# Side-chain swaps in a nanobody against a Providencia helix-turn-helix protein

Target, a DNA-binding helix-turn-helix protein from Providencia: MKSNIISGQVGAFLRKSRKEKNMTGKQLAKLIGISQQQISRYEMGITSITLEQLDHFLIVLDKRWIDVINYIEKNTESEKRTENKGSMNKYTSWGDYSTKNIINNC

Starting nanobody: QVQLQESGGGLVQPGGSLRLSCAASGSTFGIYALGWYRQDPGKGRELVALINRRDRTLYAGSVKGRFTISRDNAKNTVYLEMSSLKPEDTAVYYCNARNFSRGRGGEEFWGQGTQVTVSS

Structure prediction before any mutation:
Amino acid sequence: MKSNIISGQVGAFLRKSRKEKNMTGKQLAKLIGISQQQISRYEMGITSITLEQLDHFLIVLDKRWIDVINYIEKNTESEKRTENKGSMNKYTSWGDYSTKNIINNC
Amino acid sequence: QVQLQESGGGLVQPGGSLRLSCAASGSTFGIYALGWYRQDPGKGRELVALINRRDRTLYAGSVKGRFTISRDNAKNTVYLEMSSLKPEDTAVYYCNARNFSRGRGGEEFWGQGTQVTVSS
């Protein structure tokens, strides 16, 4: 089965980039030339984005293709850590401030 | 604090050419994304062309291949070269400058508009 994880990560990147610019979804919609509802669909990953449409977003948001790639790879690593964390019982601090991030090494 | 002034509009025959200019005062263009928008009476403004800080450009499909946006940061001016003009290009054309720097709200500025009329 194909996953929509990539569409979701691209959408999250677009939303994060828009919010960094203090831009509303309505403002971005006007710049791209689509409806605000379609912006929301792309940002939520509900609608798959074409490479051409993504490039338009990147131009408007003043982002590079490498920024998208870095975001996706970073969030893929976070998802792998979360999955590993779920299979290892988490623990963490029982003691003082310095014990944060103590991993239960079995 | 940026003031934008468009010029170069006018009446032109179908197939003709115009060059719109937009000059800024009060700040430099170098940190702004710049754009040209147009508006028909009773409608909202629509993007015609945009040039970002890295000089990448985006055009509305209806003008792609006929219009060219460019900037001259030394003159604080953005241009729209319009060719092969059609009656449906008739509109008020507005210059826009937007700073995407961090902070509250960002800065956005509009010019007063210049009329372009394409008629047979």
């Amino acid at each position: 089965m194909k996953s929509n994880i990539i569409s979701g990560q691209v959408g999250a990147f677009l939303r994060k980039s828009r919010k960094e610019k203090n831009m509303t979804g309505k403002q971005l919609a006007k710049l791209i030339g689509i409806s605000q509802q379609q912006i929301s669909r792309y940002e939520m990953g509900i609608t798959s984005i074409t490479l051409e449409q993504l490039d338009h977003f990147l131009i408007v948001l003043d982002k590079r293709w490498i920024d998208v790639i870095n975001y996706i790879e970073k969030n893929t690593e976070s998802e792998k850590r979360t999955e590993n964390k779920g299979s290892m019982n988490k623990y963490t601090s029982w003691g003082d401030y310095s014990t944060k991030n103590i991993i239960n090494n079995c | 604090q940026v003031q934008l002034q468009e010029s170069g509009g006018g009446l032109v025959q179908p197939g003709g050419s115009l060059r719109l200019s937009c000059a800024a005062s009060g700040s430099t263009f170098g940190i702004y994304a710049l754009g040209w928008y147009r508006q028909d009476p009773g409608k909202g403004r629509e993007l015609v062309a945009l040039i970002n800080r890295r000089d990448r450009t985006l055009y509305a499909g209806s003008v792609k291949g006929r219009f060219t946006i460019s900037r001259d940061n030394a003159k604080n001016t953005v241009y729209l070269e319009m060719s092969s003009l059609k009656p449906e290009d008739t509109a008020v054309y507005y210059c826009n400058a937007r700073n995407f720097s961090r902070g509250r709200g960002g800065e956005e500025f509009w010019g007063q508009g210049t009329q372009v009329t394409v008629s047979s």

The site spanned the target's helical K21, L31, D55, H56 and I59 and its loop residues N22, M23, D62 and R64, contacted by the nanobody's CDR2 and CDR3. Numbering is sequential along each chain, with no antibody scheme applied.

All structures and binding effects were computed by a prediction model, and none was measured. Each trial swapped nanobody residues in the reference, the best design up to that point.

## 1. A33L and F100P

A33 in CDR1 had no steady contact, while F100 in CDR3 lay against target K21 and M23. Computed binding went up, and the variant became the reference.

L33 reached target V60. P100 rested on target D62 and hydrogen-bonded through its backbone to K21, while nanobody G103 and G105 gained backbone bonds to target E20 and K21. Added hydrophobic contact or a stiffer CDR3 could each explain the gain.

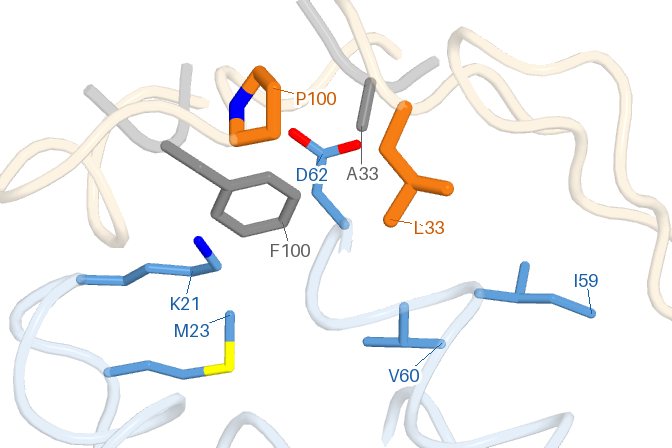
F100P and A33L near target K21, M23, V60 and D62, with old side chains gray, new ones orange and target residues blue. Only one of the repeated predictions is pictured each time, with dashes for its possible hydrogen bonds; a bond that most other predictions lack is treated as absent in the text.

## 2. R53T and R54Y

Both CDR2 arginines formed salt bridges with target D62, and R54 also pressed against the like-charged target R64. Computed binding was essentially unchanged, so the reference stayed.

T53 hydrogen-bonded to target D62, and Y54 lay across D62 and R64. Nanobody L33 and R98 lost their contacts with target V60 and L31. The salt bridges appeared replaceable, although gains and losses may have cancelled.

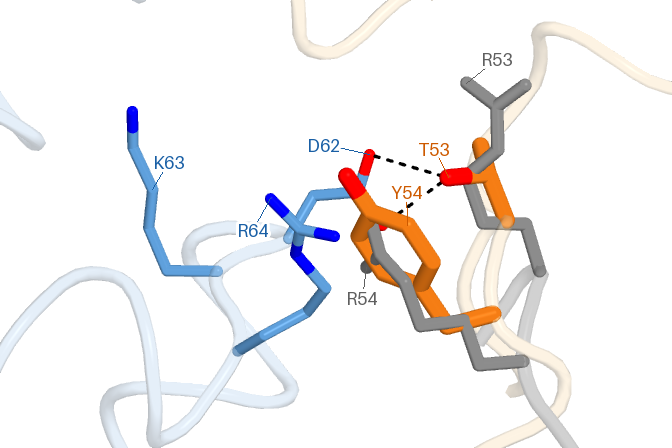
R54Y and R53T beside target D62, K63 and R64.

## 3. R54S, G103D and G105D

R54 paired with target D62, and the CDR3 glycines made backbone bonds to target E20, K21 and N22. By the model, the variant was far less likely to bind, and it was dropped.

No reliable pose emerged. Aspartate may have restricted the backbone or repelled target E20, but shortening residue 54 could also have contributed.

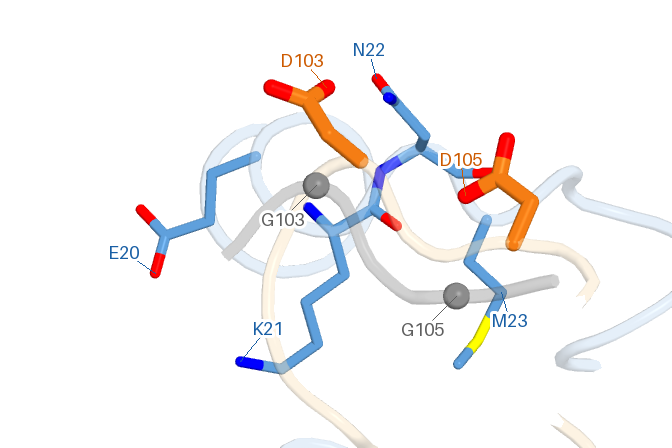
G103D and G105D near target E20, K21 and N22, with the variant laid onto the earlier design's pose.

## 4. L33Y

L33 sat against target V60. With tyrosine there, computed binding went down sharply, and leucine was retained.

Y33 touched target V60 and D62 and hydrogen-bonded to their backbone, but nanobody N52, R53 and P100 each lost a contact. The ring probably crowded its neighbours, at a cost the new bonds did not repay.

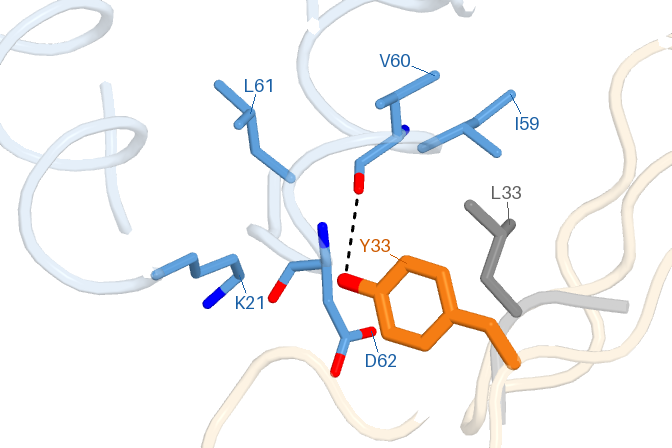
L33Y beside target I59, V60 and D62.

## 5. R54Y, N99V and G106A

R54 still lay between target D62 and R64, and neither CDR3 residue had a steady contact. The model rated this variant more likely to bind, making it the reference.

Y54 covered target D62 and R64 without charge repulsion. A106 touched target M23 and made backbone bonds to N22 and Q27, while V99 stayed out of contact. Nanobody Y32 also settled against target K21 and D62. Better CDR3 anchoring was a plausible cause, though no swap was isolated.

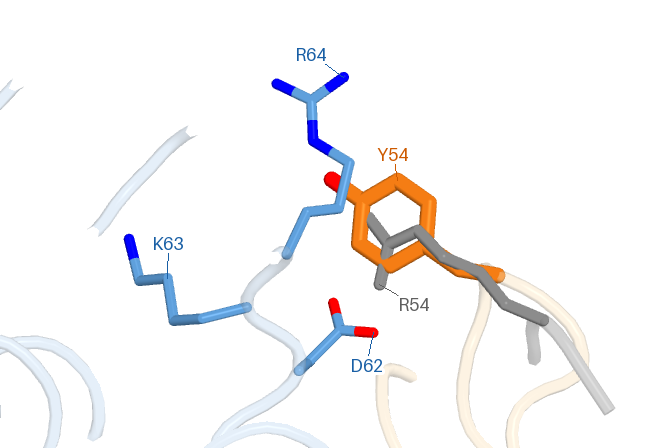
R54Y beside target D62 and R64.

## 6. L33I, N52Q and Y54H

L33 touched target V60, N52 in CDR2 hydrogen-bonded to the backbone of target I59, and Y54 covered target D62 and R64. Computed binding went down steeply, leaving the reference in place.

The model could not place the nanobody with confidence. Although chemically conservative, the swaps changed branching, reach and ring size together, which may have spoiled a close fit.

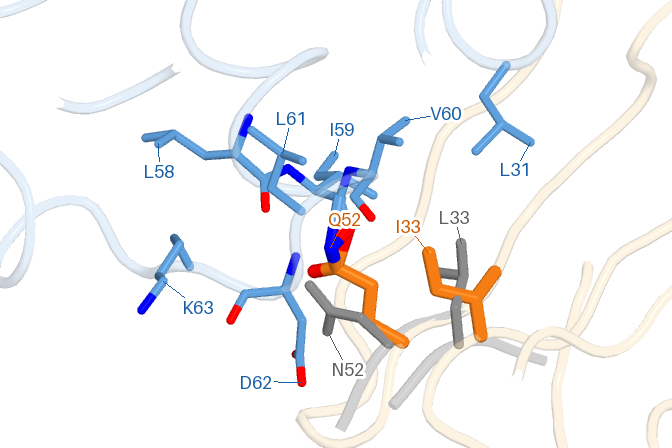
N52Q and L33I near target I59, V60 and D62.

## 7. R98M

R98 in CDR3 rested on target L31. Methionine made the nanobody more likely to bind, by the model, and was carried forward.

M98 kept the same contact. It probably suited the leucine better because it offered a long, flexible side chain without bringing charge to a hydrophobic surface.

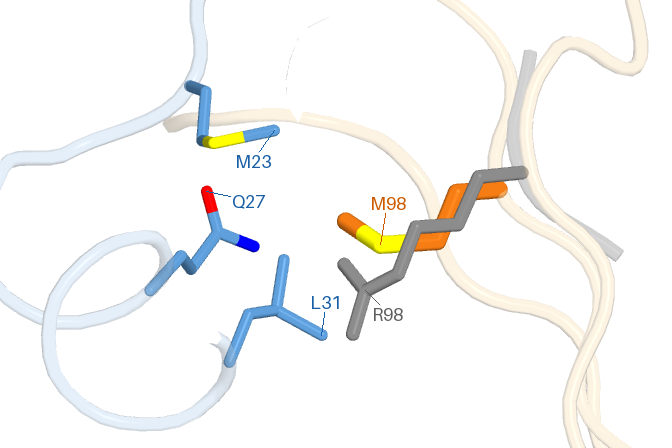
R98M beside target M23, Q27 and L31.

## 8. N52S, Y54D and L58T

In CDR2, N52 bonded to the backbone of target I59, Y54 covered target D62 and R64, and L58 lay on target H56 and I59. Computed binding went down, and none of the swaps was kept.

S52 only grazed target I59, D54 brought negative charge close to target D62, and T58 preserved the leucine's contacts. Nanobody R56 lost its salt bridge to target D55. The missing backbone bond and the repulsion were both likely contributors.

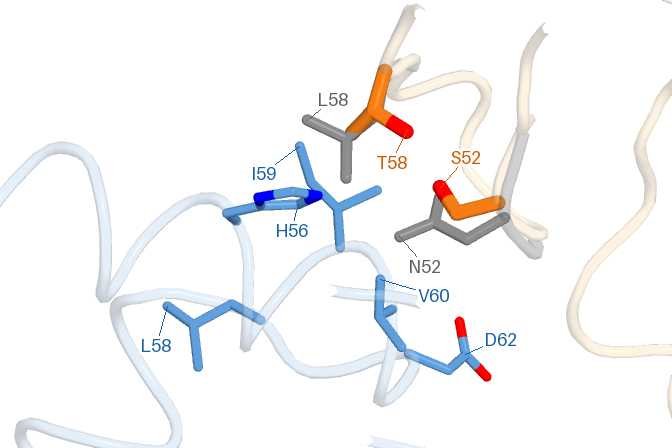
L58T and N52S near target H56, I59 and D62.

## 9. S101I

S101 in CDR3 hydrogen-bonded through its backbone to target N22. The isoleucine variant was less likely to bind, by the model, so serine stayed.

I101 made the same bond, and the contacts did not explain the decline.

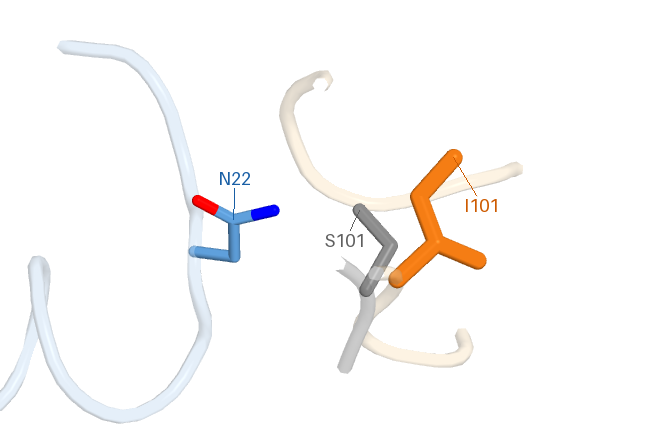
S101I beside target N22.

## 10. N52H and Y54W

N52 bonded to the backbone of target I59 and touched D62, while Y54 spanned target D62 and R64. The pair sent computed binding far down and was discarded.

H52 hydrogen-bonded to target D62 instead of I59, and W54 touched only target R64. Nanobody Y32 and L33 lost contact with target M23 and L31, respectively. The larger side chains apparently shifted the interface, despite new polar contacts elsewhere.

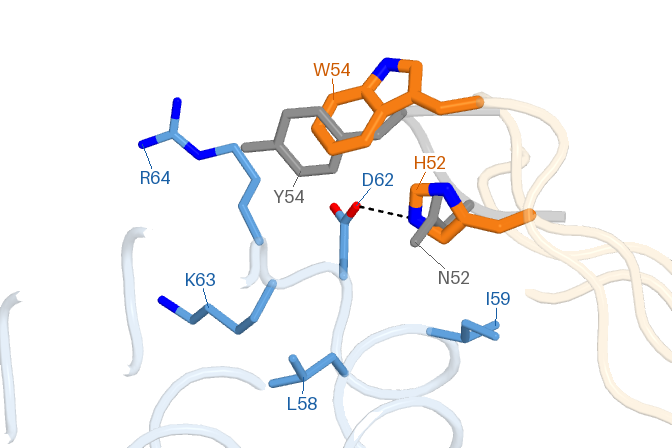
N52H and Y54W near target I59, D62 and R64.

## 11. L50D

L50 in CDR2 lay against target L31. Computed binding went down with aspartate, and the reference was unchanged.

D50 merely brushed target V60, and nanobody M98 also lost contact with target L31. A short, charged side chain probably disrupted this hydrophobic cluster.

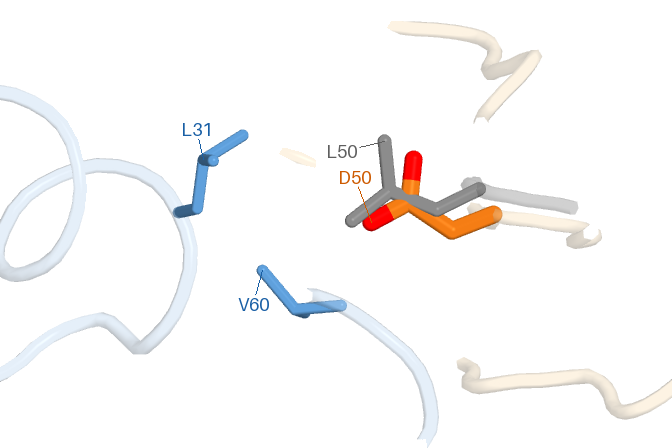
L50D beside target L31 and V60.

## 12. E108Q

E108 in CDR3 made only marginal contact with target Q27. The model found the variant about as likely to bind as the reference, which was retained.

Q108 remained just as peripheral, suggesting that charge mattered little here.

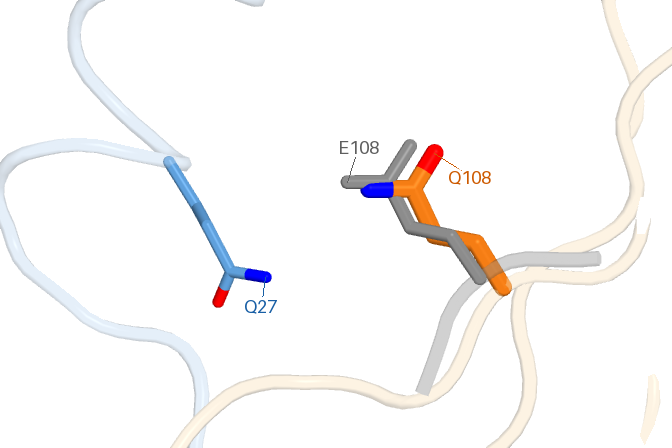
E108Q beside target Q27.

## 13. L50T and R53Y

L50 touched target L31, while R53 held target D62 through a salt bridge and a backbone bond. This variant was much less likely to bind, by the model, and was set aside.

T50 had no steady contact. Y53 kept the backbone bond but lost the salt bridge and lay against target I103, outside the site. Weakening both the hydrophobic cluster and the hold on target D62 could account for the drop.

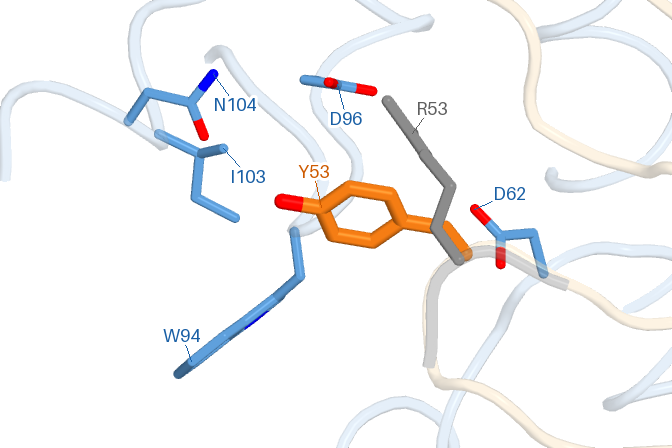
R53Y near target D62 and I103, with the old binder laid onto the new pose.

## 14. Y32K, R53Y and R102T

Y32 in CDR1 lay across target K21, M23 and D62, R53 paired with target D62, and R102 in CDR3 skimmed target N22. Computed binding went down by a wide margin, so the reference stood.

K32 scarcely reached target D62, Y53 retained only its backbone bond, and T102 stayed marginal. Losing the broad ring at 32 and the side-chain hold at 53 probably mattered most, though the effects were not separable.

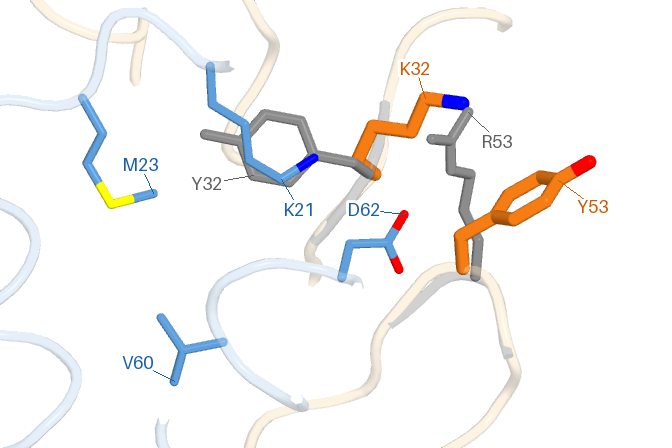
Y32K and R53Y near target K21, M23 and D62.

## 15. R53T and A106S

R53 formed its salt bridge with target D62, and A106 touched target M23 while making backbone bonds to N22 and Q27. Computed binding went up, and this design became the reference.

T53 kept its backbone bond and close contact with target D62, replacing the salt bridge with a hydrogen bond. S106 gave up target M23 but added a bond to the backbone of K21. Both small hydroxyl side chains seemed well matched to nearby polar groups, and either could have produced the gain.

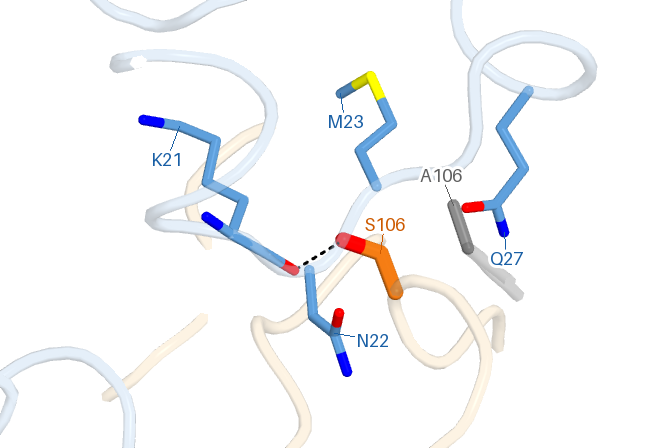
A106S beside target K21, N22, M23 and Q27.

## 16. N52I

N52 hydrogen-bonded to the backbone of target I59 and rested against D62. By the model, isoleucine left the nanobody far less likely to bind, and asparagine was kept.

No dependable pose was found. Isoleucine cannot make that side-chain hydrogen bond. Together with the glutamine, serine and histidine variants, this suggested that the position needed asparagine's particular reach and polarity.

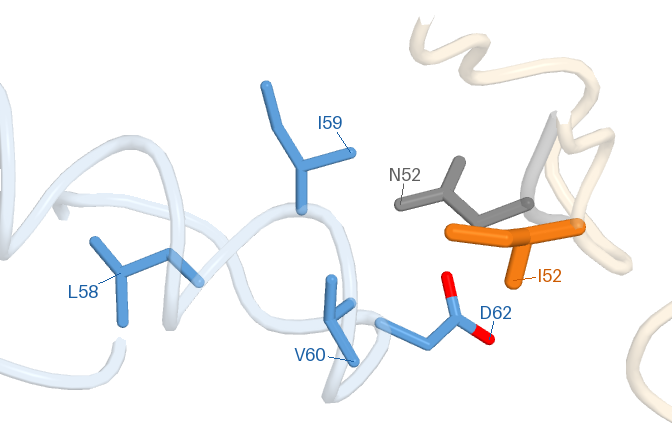
N52I near target I59, V60 and D62.

## Final design and the target's preferences

The best design came from trial 15 and differed from the start by A33L, R53T, R54Y, R98M, N99V, F100P and G106S. It had a confidently predicted interface and was far more likely to bind than the starting nanobody, by the model.

Final nanobody: QVQLQESGGGLVQPGGSLRLSCAASGSTFGIYLLGWYRQDPGKGRELVALINTYDRTLYAGSVKGRFTISRDNAKNTVYLEMSSLKPEDTAVYYCNAMVPSRGRGSEEFWGQGTQVTVSS

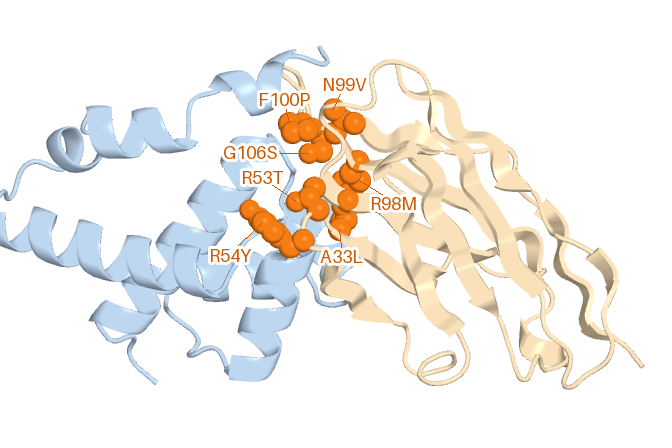
The final complex, with the target pale blue, the nanobody pale orange and side chains that differ from the start as orange spheres.

The predictions favored uncharged, hydrophobic side chains over target L31 and V60, supplied by nanobody L33, L50 and M98. They also favored asparagine at 52, bonded to the backbone of target I59. Nearby, nanobody R56 paired with target D55, and nanobody L58 covered target H56 and I59.

Around target D62, the preferred designs placed a hydrogen-bonding side chain at 53 and tyrosines at 32 and 54, with no salt bridge to D62 required. Along target K21, N22 and Q27, they relied largely on CDR3 backbone bonds from small residues at 101, 105 and 106, with proline at 100. Many of these preferences rested on combined swaps.

Single swaps argued against tyrosine at 33, aspartate at 50, and isoleucine at 52 or 101. Less directly, the predictions disfavored other replacements for N52, tyrosine at 53, loss of the ring at 32, and acidic residues at 54 or in place of the CDR3 glycines at 103 and 105.